# Nanobody substitutions against a Dendrobium phytocyanin domain

The target was a phytocyanin domain-containing protein from Dendrobium.

Target sequence: MAQQRLWVALLVILLLKSKPTESNHYVVGDNEGWTYGVSSWPKGKVFYHNNVLVCMYEAVFNYQAGFHNVVRVNRHEYETCQPNPNSKTYDSGHDELRLKRGMNYFICSVPGHCHDGGMNISINAL

Starting nanobody, numbered sequentially: QVQLVESGGGLVQAEGSLRLSCLVSGDTFDLAALGWYRQAPGKQREFVARIIWNGSTDYADSVRGRFTISKDNSKKTLYLQMGSLQPEDTAVYYCRLLGRGDYWGQGTQVTVSS

Predicted structure:
Amino acid sequence: MAQQRLWVALLVILLLKSKPTESNHYVVGDNEGWTYGVSSWPKGKVFYHNNVLVCMYEAVFNYQAGFHNVVRVNRHEYETCQPNPNSKTYDSGHDELRLKRGMNYFICSVPGHCHDGGMNISINAL
Amino acid sequence: QVQLVESGGGLVQAEGSLRLSCLVSGDTFDLAALGWYRQAPGKQREFVARIIWNGSTDYADSVRGRFTISKDNSKKTLYLQMGSLQPEDTAVYYCRLLGRGDYWGQGTQVTVSS
Repeated sequence: MAQQRLWVALLVILLLKSKPTESNHYVVGDNEGWTYGVSSWPKGKVFYHNNVLVCMYEAVFNYQAGFHNVVRVNRHEYETCQPNPNSKTYDSGHDELRLKRGMNYFICSVPGHCHDGGMNISINAL
Repeated sequence: QVQLVESGGGLVQAEGSLRLSCLVSGDTFDLAALGWYRQAPGKQREFVARIIWNGSTDYADSVRGRFTISKDNSKKTLYLQMGSLQPEDTAVYYCRLLGRGDYWGQGTQVTVSS
């Protein structure tokens, strides 16, 4: 009786407060996707970090597979366009990467694409 | 084995026009960022114009409104139509392809006489 009322109360609380976990995708570069000149795309936008208990926030990178890649990098690697050789490289053509709280840096490591192609973004996720 | 072969350079009088061509082989021309750069004597190489896969273009302020970049995917050829040429446009013009790698042409001389 007491345990059943506790479960019913928990279910009612979950139903009253349960909304589908909102899945928010920040499509990098909007309709043009992850491509040359995307570095200014984050300017003036507000980003939130991924919290699976509250809301899922991911950056989405759309591009031709085999032509670009996505590498999560640190600030120094971002500023120099030189990723750590051991960094995980995403190259599927559609990559969804969780945003961590604070600064998130992403580049394309194909030669010339970051430095001269403008394929680097920095995202401050709140 | 990416090759970029430039042509169309030469001597032209001020206010004249010239069309540069760059034939590309050995990479995915359609998806690349394609561009023109130039280097005048004693100066650093500078950006002139760029066109990307979806047809979007960008120009240096010094040439905007006078130069037009275009491409023909079927011929794998990049173009630069140069109008209202001035002596300060005198330079070696380089074709560049940012594709699966970063490639440059040999350069073609453009000389604008007053």

Every structure was predicted, and each effect came from comparing modelled interfaces rather than from measurement.

## CDR3 and CDR1 against target D116 and F67

The first mutant, R96Y, was predicted to bind far more weakly than the starting nanobody. In CDR3, R96 had packed against target D116 and formed a salt bridge with it. Tyrosine lacks the positive charge for that pairing, a plausible cause, although the mutant could not be placed reliably on the target.

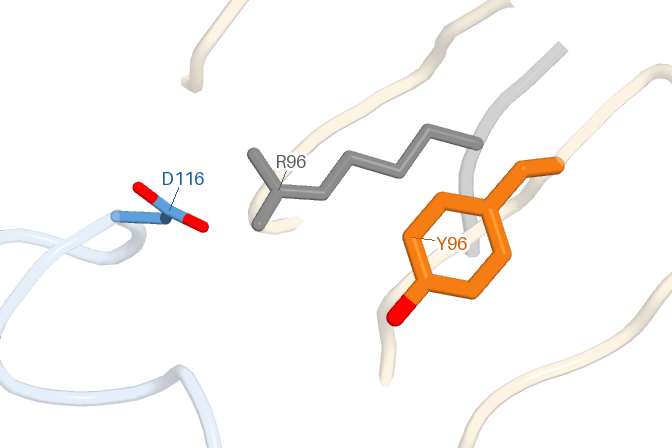
R96Y beside target D116, with the old side chain gray, the new one orange and target residues blue. Throughout, dashed lines are the polar contacts of just the one model drawn; the text follows the consensus of the predictions, so the two can differ.

With D102Y, also in CDR3, the modelled interface deteriorated sharply. Binder D102 had sat near the like charge of target D116, so a neutral residue might have relieved repulsion. No dependable binding geometry emerged, however, and the old contact did not explain the loss.

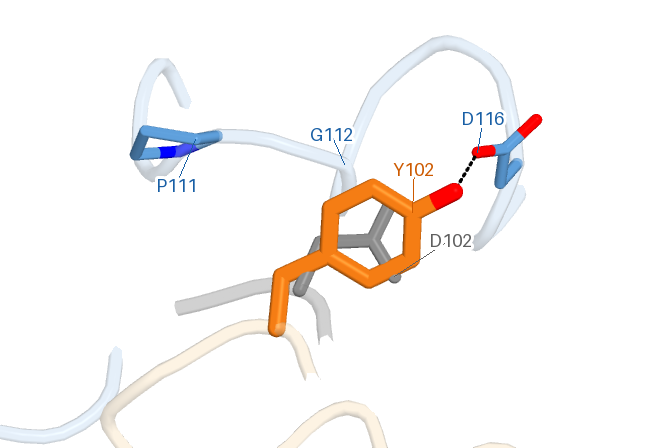
D102Y with target P111, G112 and D116.

L31F+W53Y+G99A underperformed badly in silico. In the parent sequence, L31 in CDR1 packed against target Q64 and F67, W53 in CDR2 hydrogen-bonded to target T35, and the G99 backbone in CDR3 bonded to target H113. With all three loops altered and the pose uncertain, no single substitution could be blamed.

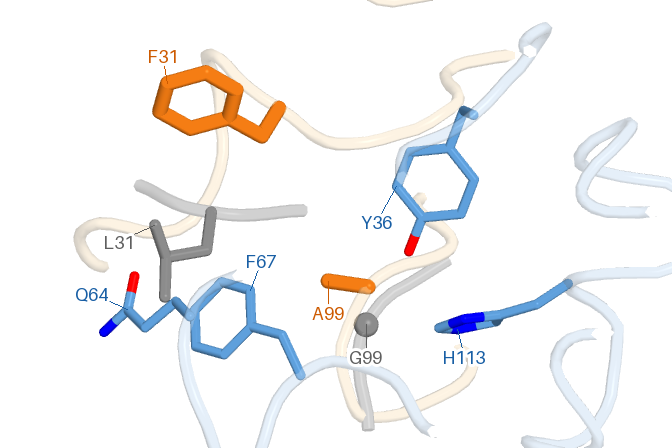
G99A and L31F with target Y36, Q64, F67 and H113.

The CDR1 pair T28Y+A32V was expected to reduce affinity. T28 had rested on target F67, while A32 only grazed target Y36 and F67. Both replacements were larger and may have crowded these rings, but the model gave no trustworthy placement to check this against.

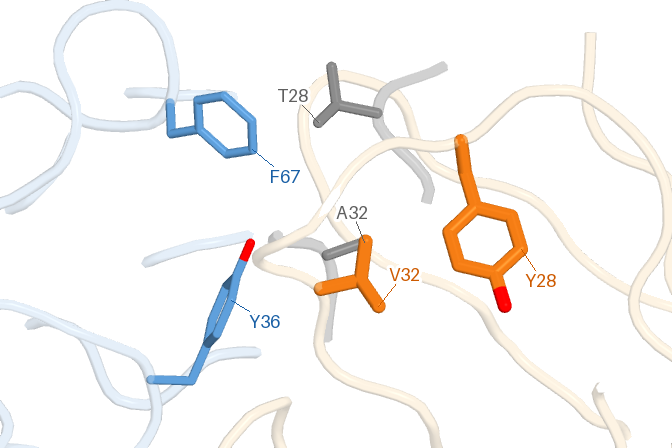
A32V and T28Y with target Y36 and F67.

R96P was predicted to impair binding severely. Proline cannot form arginine's salt bridge with target D116, and it also restricts the backbone. Either could have mattered, since the mutant's position on the target was unresolved.

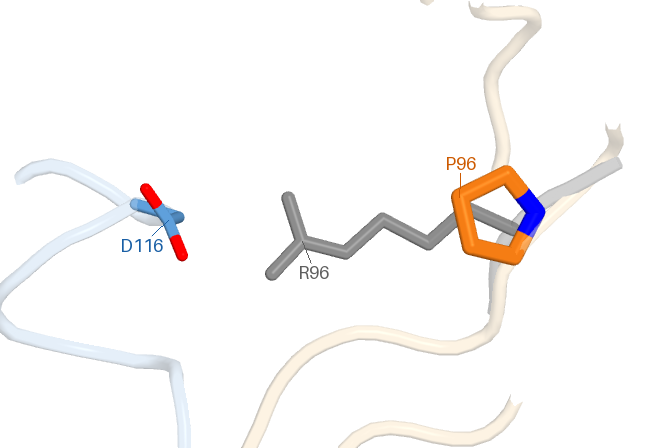
R96P, laid onto the parent's pose, with target D116.

Weaker binding was predicted for L31H. Leucine had offered a nonpolar surface to target Q64 and F67, which the flat, more polar histidine probably matched less well. Its own contacts could not be modelled with confidence.

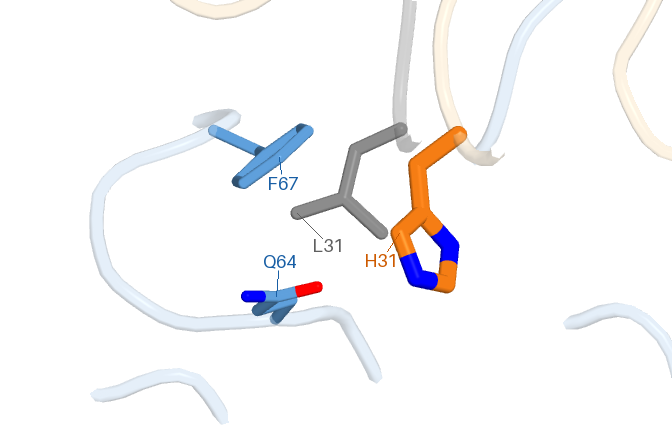
L31H with target Q64 and F67.

The modelled interface deteriorated greatly with T28Y+D58A+R100Y, and no reliable pose was found. T28 and R100 had both leaned on target F67, and R100 also hydrogen-bonded to the backbone of target G66. D58, in CDR2, had no persistent partner. Disturbance around F67 was a possible cause, but the substitutions were not separated.

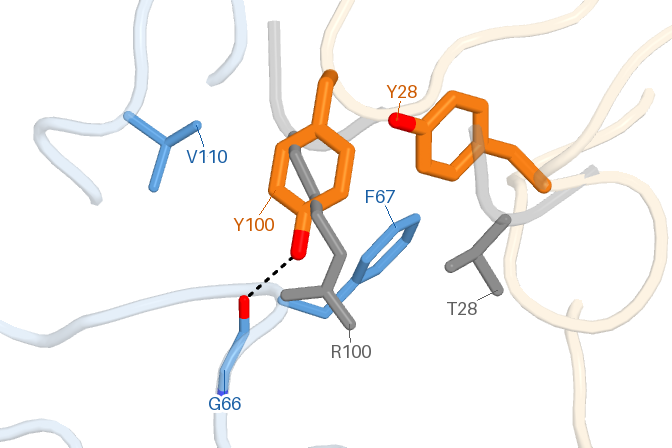
R100Y and T28Y with target G66, F67 and V110.

G99Q was expected to reduce affinity steeply. G99 had bonded to target H113 through its backbone, which glutamine could in principle also do. Glycine, however, fits tight spaces and adopts backbone angles that other residues resist. The loop may have needed that, though the mutant's pose was too uncertain to tell.

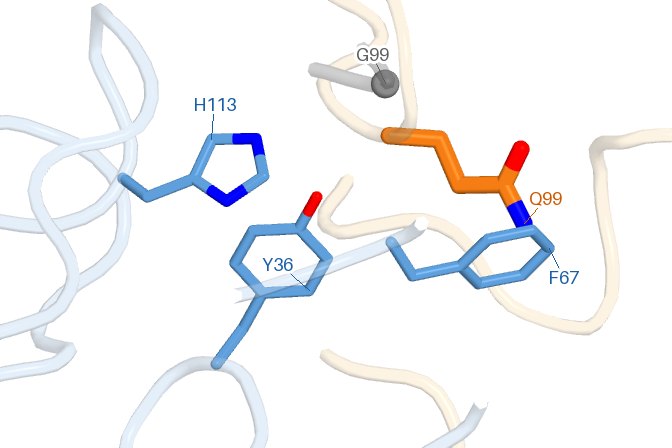
G99Q with target Y36, F67 and H113.

L31H+R96K fell far below the parent sequence in silico, again without a credible pose. Lysine kept the positive charge that had faced target D116, but lacked arginine's broad hydrogen-bonding group. Because L31H had already underperformed alone, lysine's share was unclear. The starting nanobody remained the parent sequence.

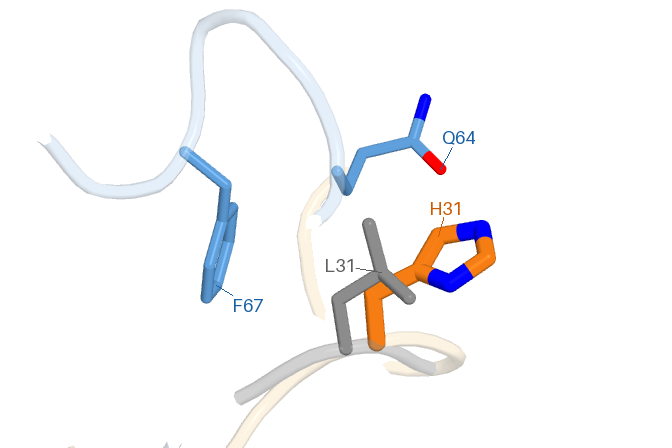
L31H, laid onto the parent's pose, with target Q64 and F67.

## Target Y36 and the surrounding contacts

A33L, in CDR1, was predicted to improve binding. Both alanine and leucine packed against target Y36, but the larger leucine probably covered the aromatic ring more fully. Binder L98 gave up its own packing on that ring, so the gain came with some rearrangement. A33L was carried into the parent sequence.

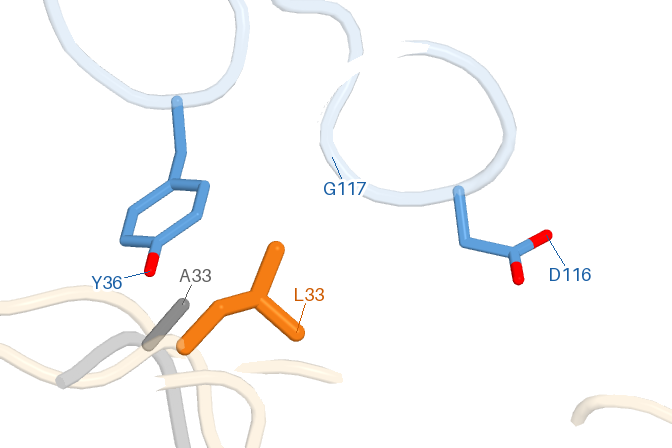
A33L with target Y36, D116 and G117.

On this background, R96Y was predicted to bind much more weakly. Tyrosine hydrogen-bonded to target D116, replacing arginine's packing and salt bridge. Binder L98 gained contact with target Y36 and H113, but R100 left target F67, and binder D102 came close to the like-charged D116. A neutral hydrogen bond apparently could not stand in for the charge pair.

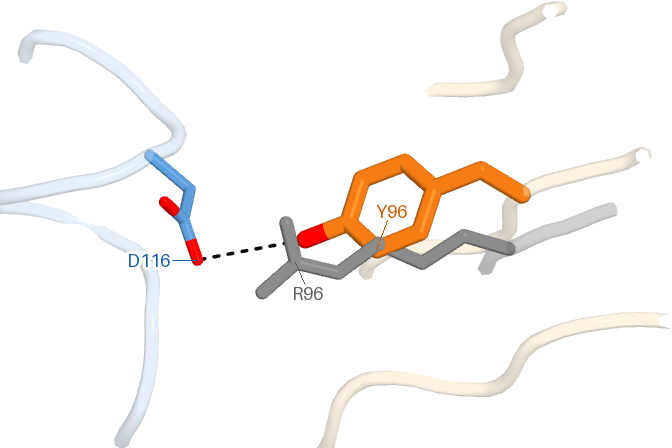
R96Y on the A33L background, with target D116.

L33N+R100L+D102S underperformed by a wide margin in silico. It put a polar amide where L33 had covered target Y36, removed the arginine that engaged target G66 and F67, and changed a residue that only brushed target P111. The first two looked costly chemically, but the complex was too poorly defined to assign blame.

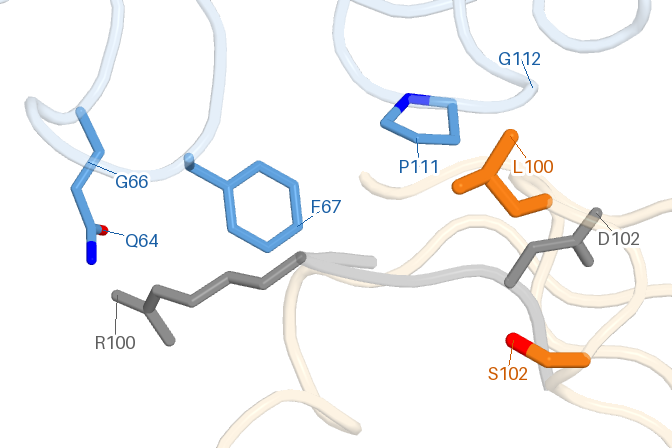
R100L and D102S, laid onto the parent's pose, with target Q64, G66, F67, P111 and G112.

For L31V, the modelled interface deteriorated. Valine still packed against target F67, and binder W53 and L98 gained packing on target T35 and H113, respectively. Yet N54 lost its hydrogen bond to target E32, R96 its packing on target D116, and R100 its bond to target G66. The shorter side chain may have shifted how the nanobody sat, suggesting that leucine's shape mattered as well as its nonpolar character.

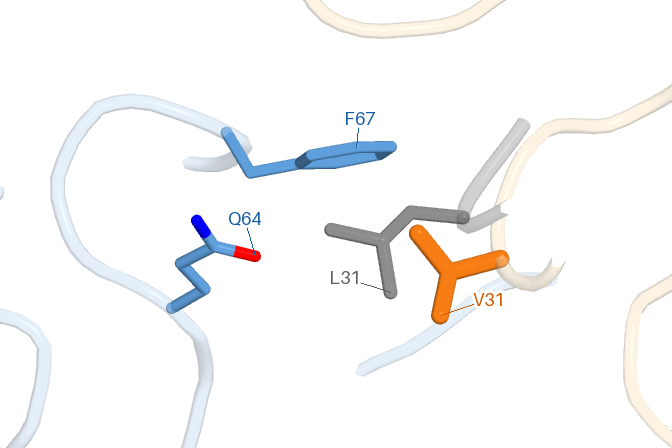
L31V with target Q64 and F67.

## CDR2 and the edge of the interface

D58T was expected to reduce affinity. Neither aspartate nor threonine made a lasting contact with the target, so the contacts offered no explanation. The parent sequence still carried only A33L.

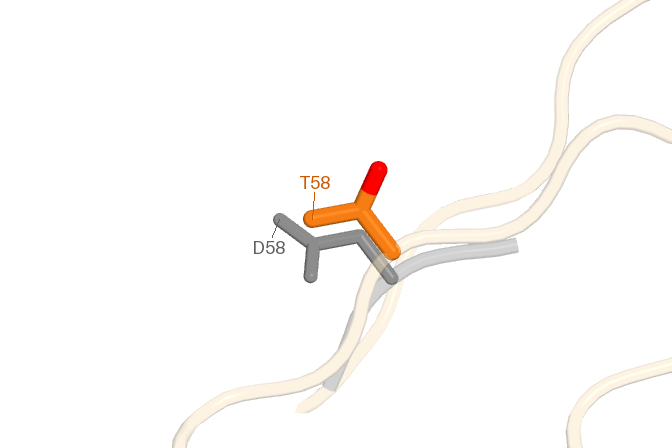
D58T, with no target residue near enough to be drawn.

T28E+G55D+S56R outperformed the parent sequence in silico. In CDR2, S56 had lacked a stable partner, whereas R56 formed a salt bridge with target E32. Position 55 stayed out of contact, E28 only skimmed target F67 where threonine had packed, and L98 gained packing on target H113. The new charge pair was the likeliest contributor, although it was never tested alone. All three substitutions were kept.

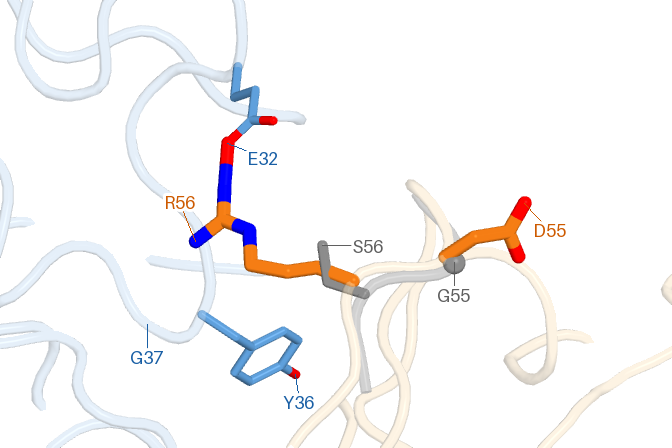
S56R and G55D with target E32, Y36 and G37.

R50Y+D58T was predicted to bind more tightly. In CDR2, R50 had hydrogen-bonded to the backbone of target D116, while Y50 made only glancing contact with target G37 and D116. Position 58 remained away from the target. The earlier loss with D58T alone pointed toward R50Y, but the background had changed and the contacts did not account for the gain. Both substitutions joined the parent sequence.

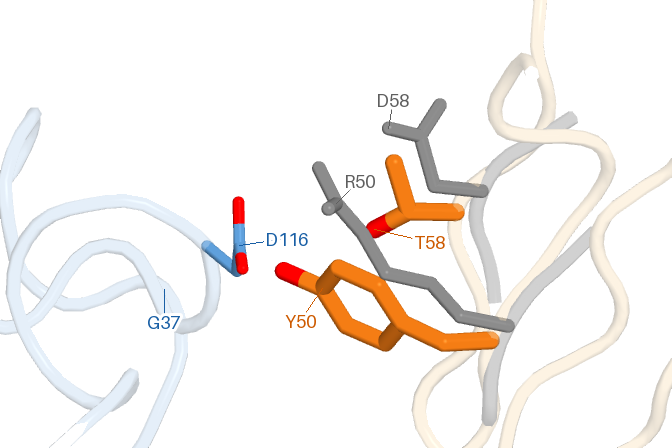
R50Y and D58T with target G37 and D116.

## The aromatic patch and target H113 and D116

L33F+W53H+R100F was predicted to impair binding strongly. F33 kept leucine's contact with target Y36 and also reached target G117. However, H53 only grazed target T35, where tryptophan had made a hydrogen bond while packing on target E32. F100 kept arginine's contact with target F67 but lost target G66. These losses may have outweighed the added contact, though no substitution was isolated.

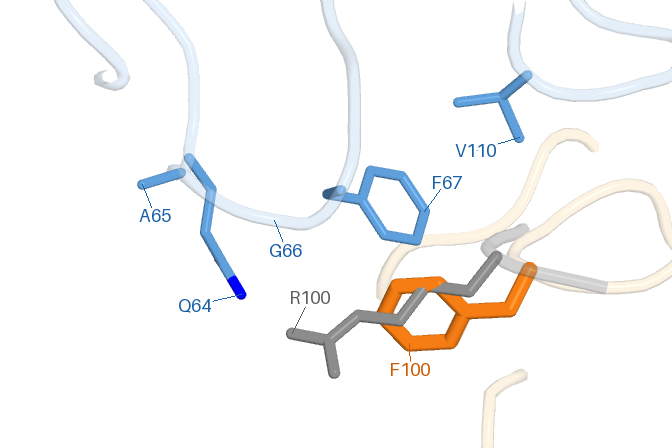
R100F with target Q64, A65, G66, F67 and V110.

A large drop in affinity was expected for R96L+G99N. Leucine hardly reached target D116 and could not form the salt bridge, while N99 preserved the backbone bond to target H113. Binder Y37 gained a hydrogen bond to the D116 backbone, and L98 gained packing on target Y36 and D116, but W53 lost its packing on target E32. The missing arginine fitted the earlier results at position 96, although replacing glycine may also have contributed.

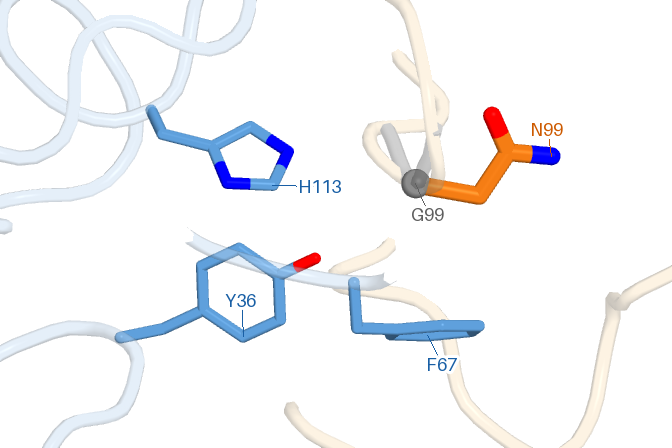
G99N with target Y36, F67 and H113.

L33M left predicted binding essentially unchanged. Methionine packed against target Y36 as leucine had, suggesting that either medium-sized nonpolar side chain suited the ring. The parent sequence kept leucine.

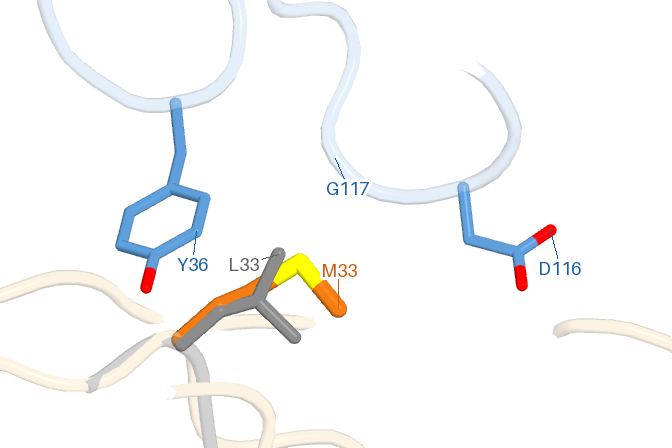
L33M with target Y36, D116 and G117.

## What the target wants from a binder

The best design carried T28E+A33L+R50Y+G55D+S56R+D58T. It had a confidently modelled interface and was predicted to bind far more tightly than the starting nanobody.

Final sequence: QVQLVESGGGLVQAEGSLRLSCLVSGDEFDLALLGWYRQAPGKQREFVAYIIWNDRTTYADSVRGRFTISKDNSKKTLYLQMGSLQPEDTAVYYCRLLGRGDYWGQGTQVTVSS

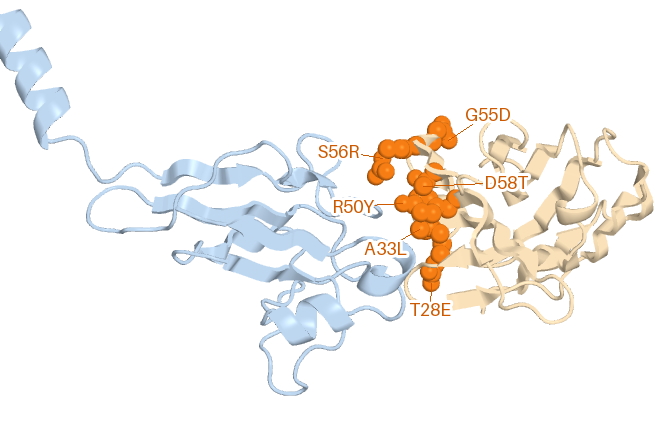
The whole final complex, with the target pale blue, the binder pale orange and side chains that differ from the start as orange spheres.

The predictions favored nonpolar cover for the target's two aromatic rings. Against target Y36, binder position 33 did best with leucine or methionine, alongside I52. Against target F67, leucine at binder position 31 outperformed both histidine and valine.

They also favored an arginine facing each of two acidic target residues. Binder R96 paired with target D116, and every mutant that replaced it was predicted to bind far more weakly. Binder R56 paired with target E32 and bonded to the backbone of target Y36, though its benefit was seen only in combination. Nearby, binder W53 and N54 hydrogen-bonded to target T35 and E32, respectively.

CDR3 supplied the remaining grip. L98 bonded through its backbone to target Y36 and packed on target G112 and H113, G99 bonded to target H113, and R100 lay against target G66 and F67. The predictions argued against removing R96, adding a side chain at G99 or putting tyrosine at position 102, and, on evidence from combined substitutions only, against replacing W53 or R100.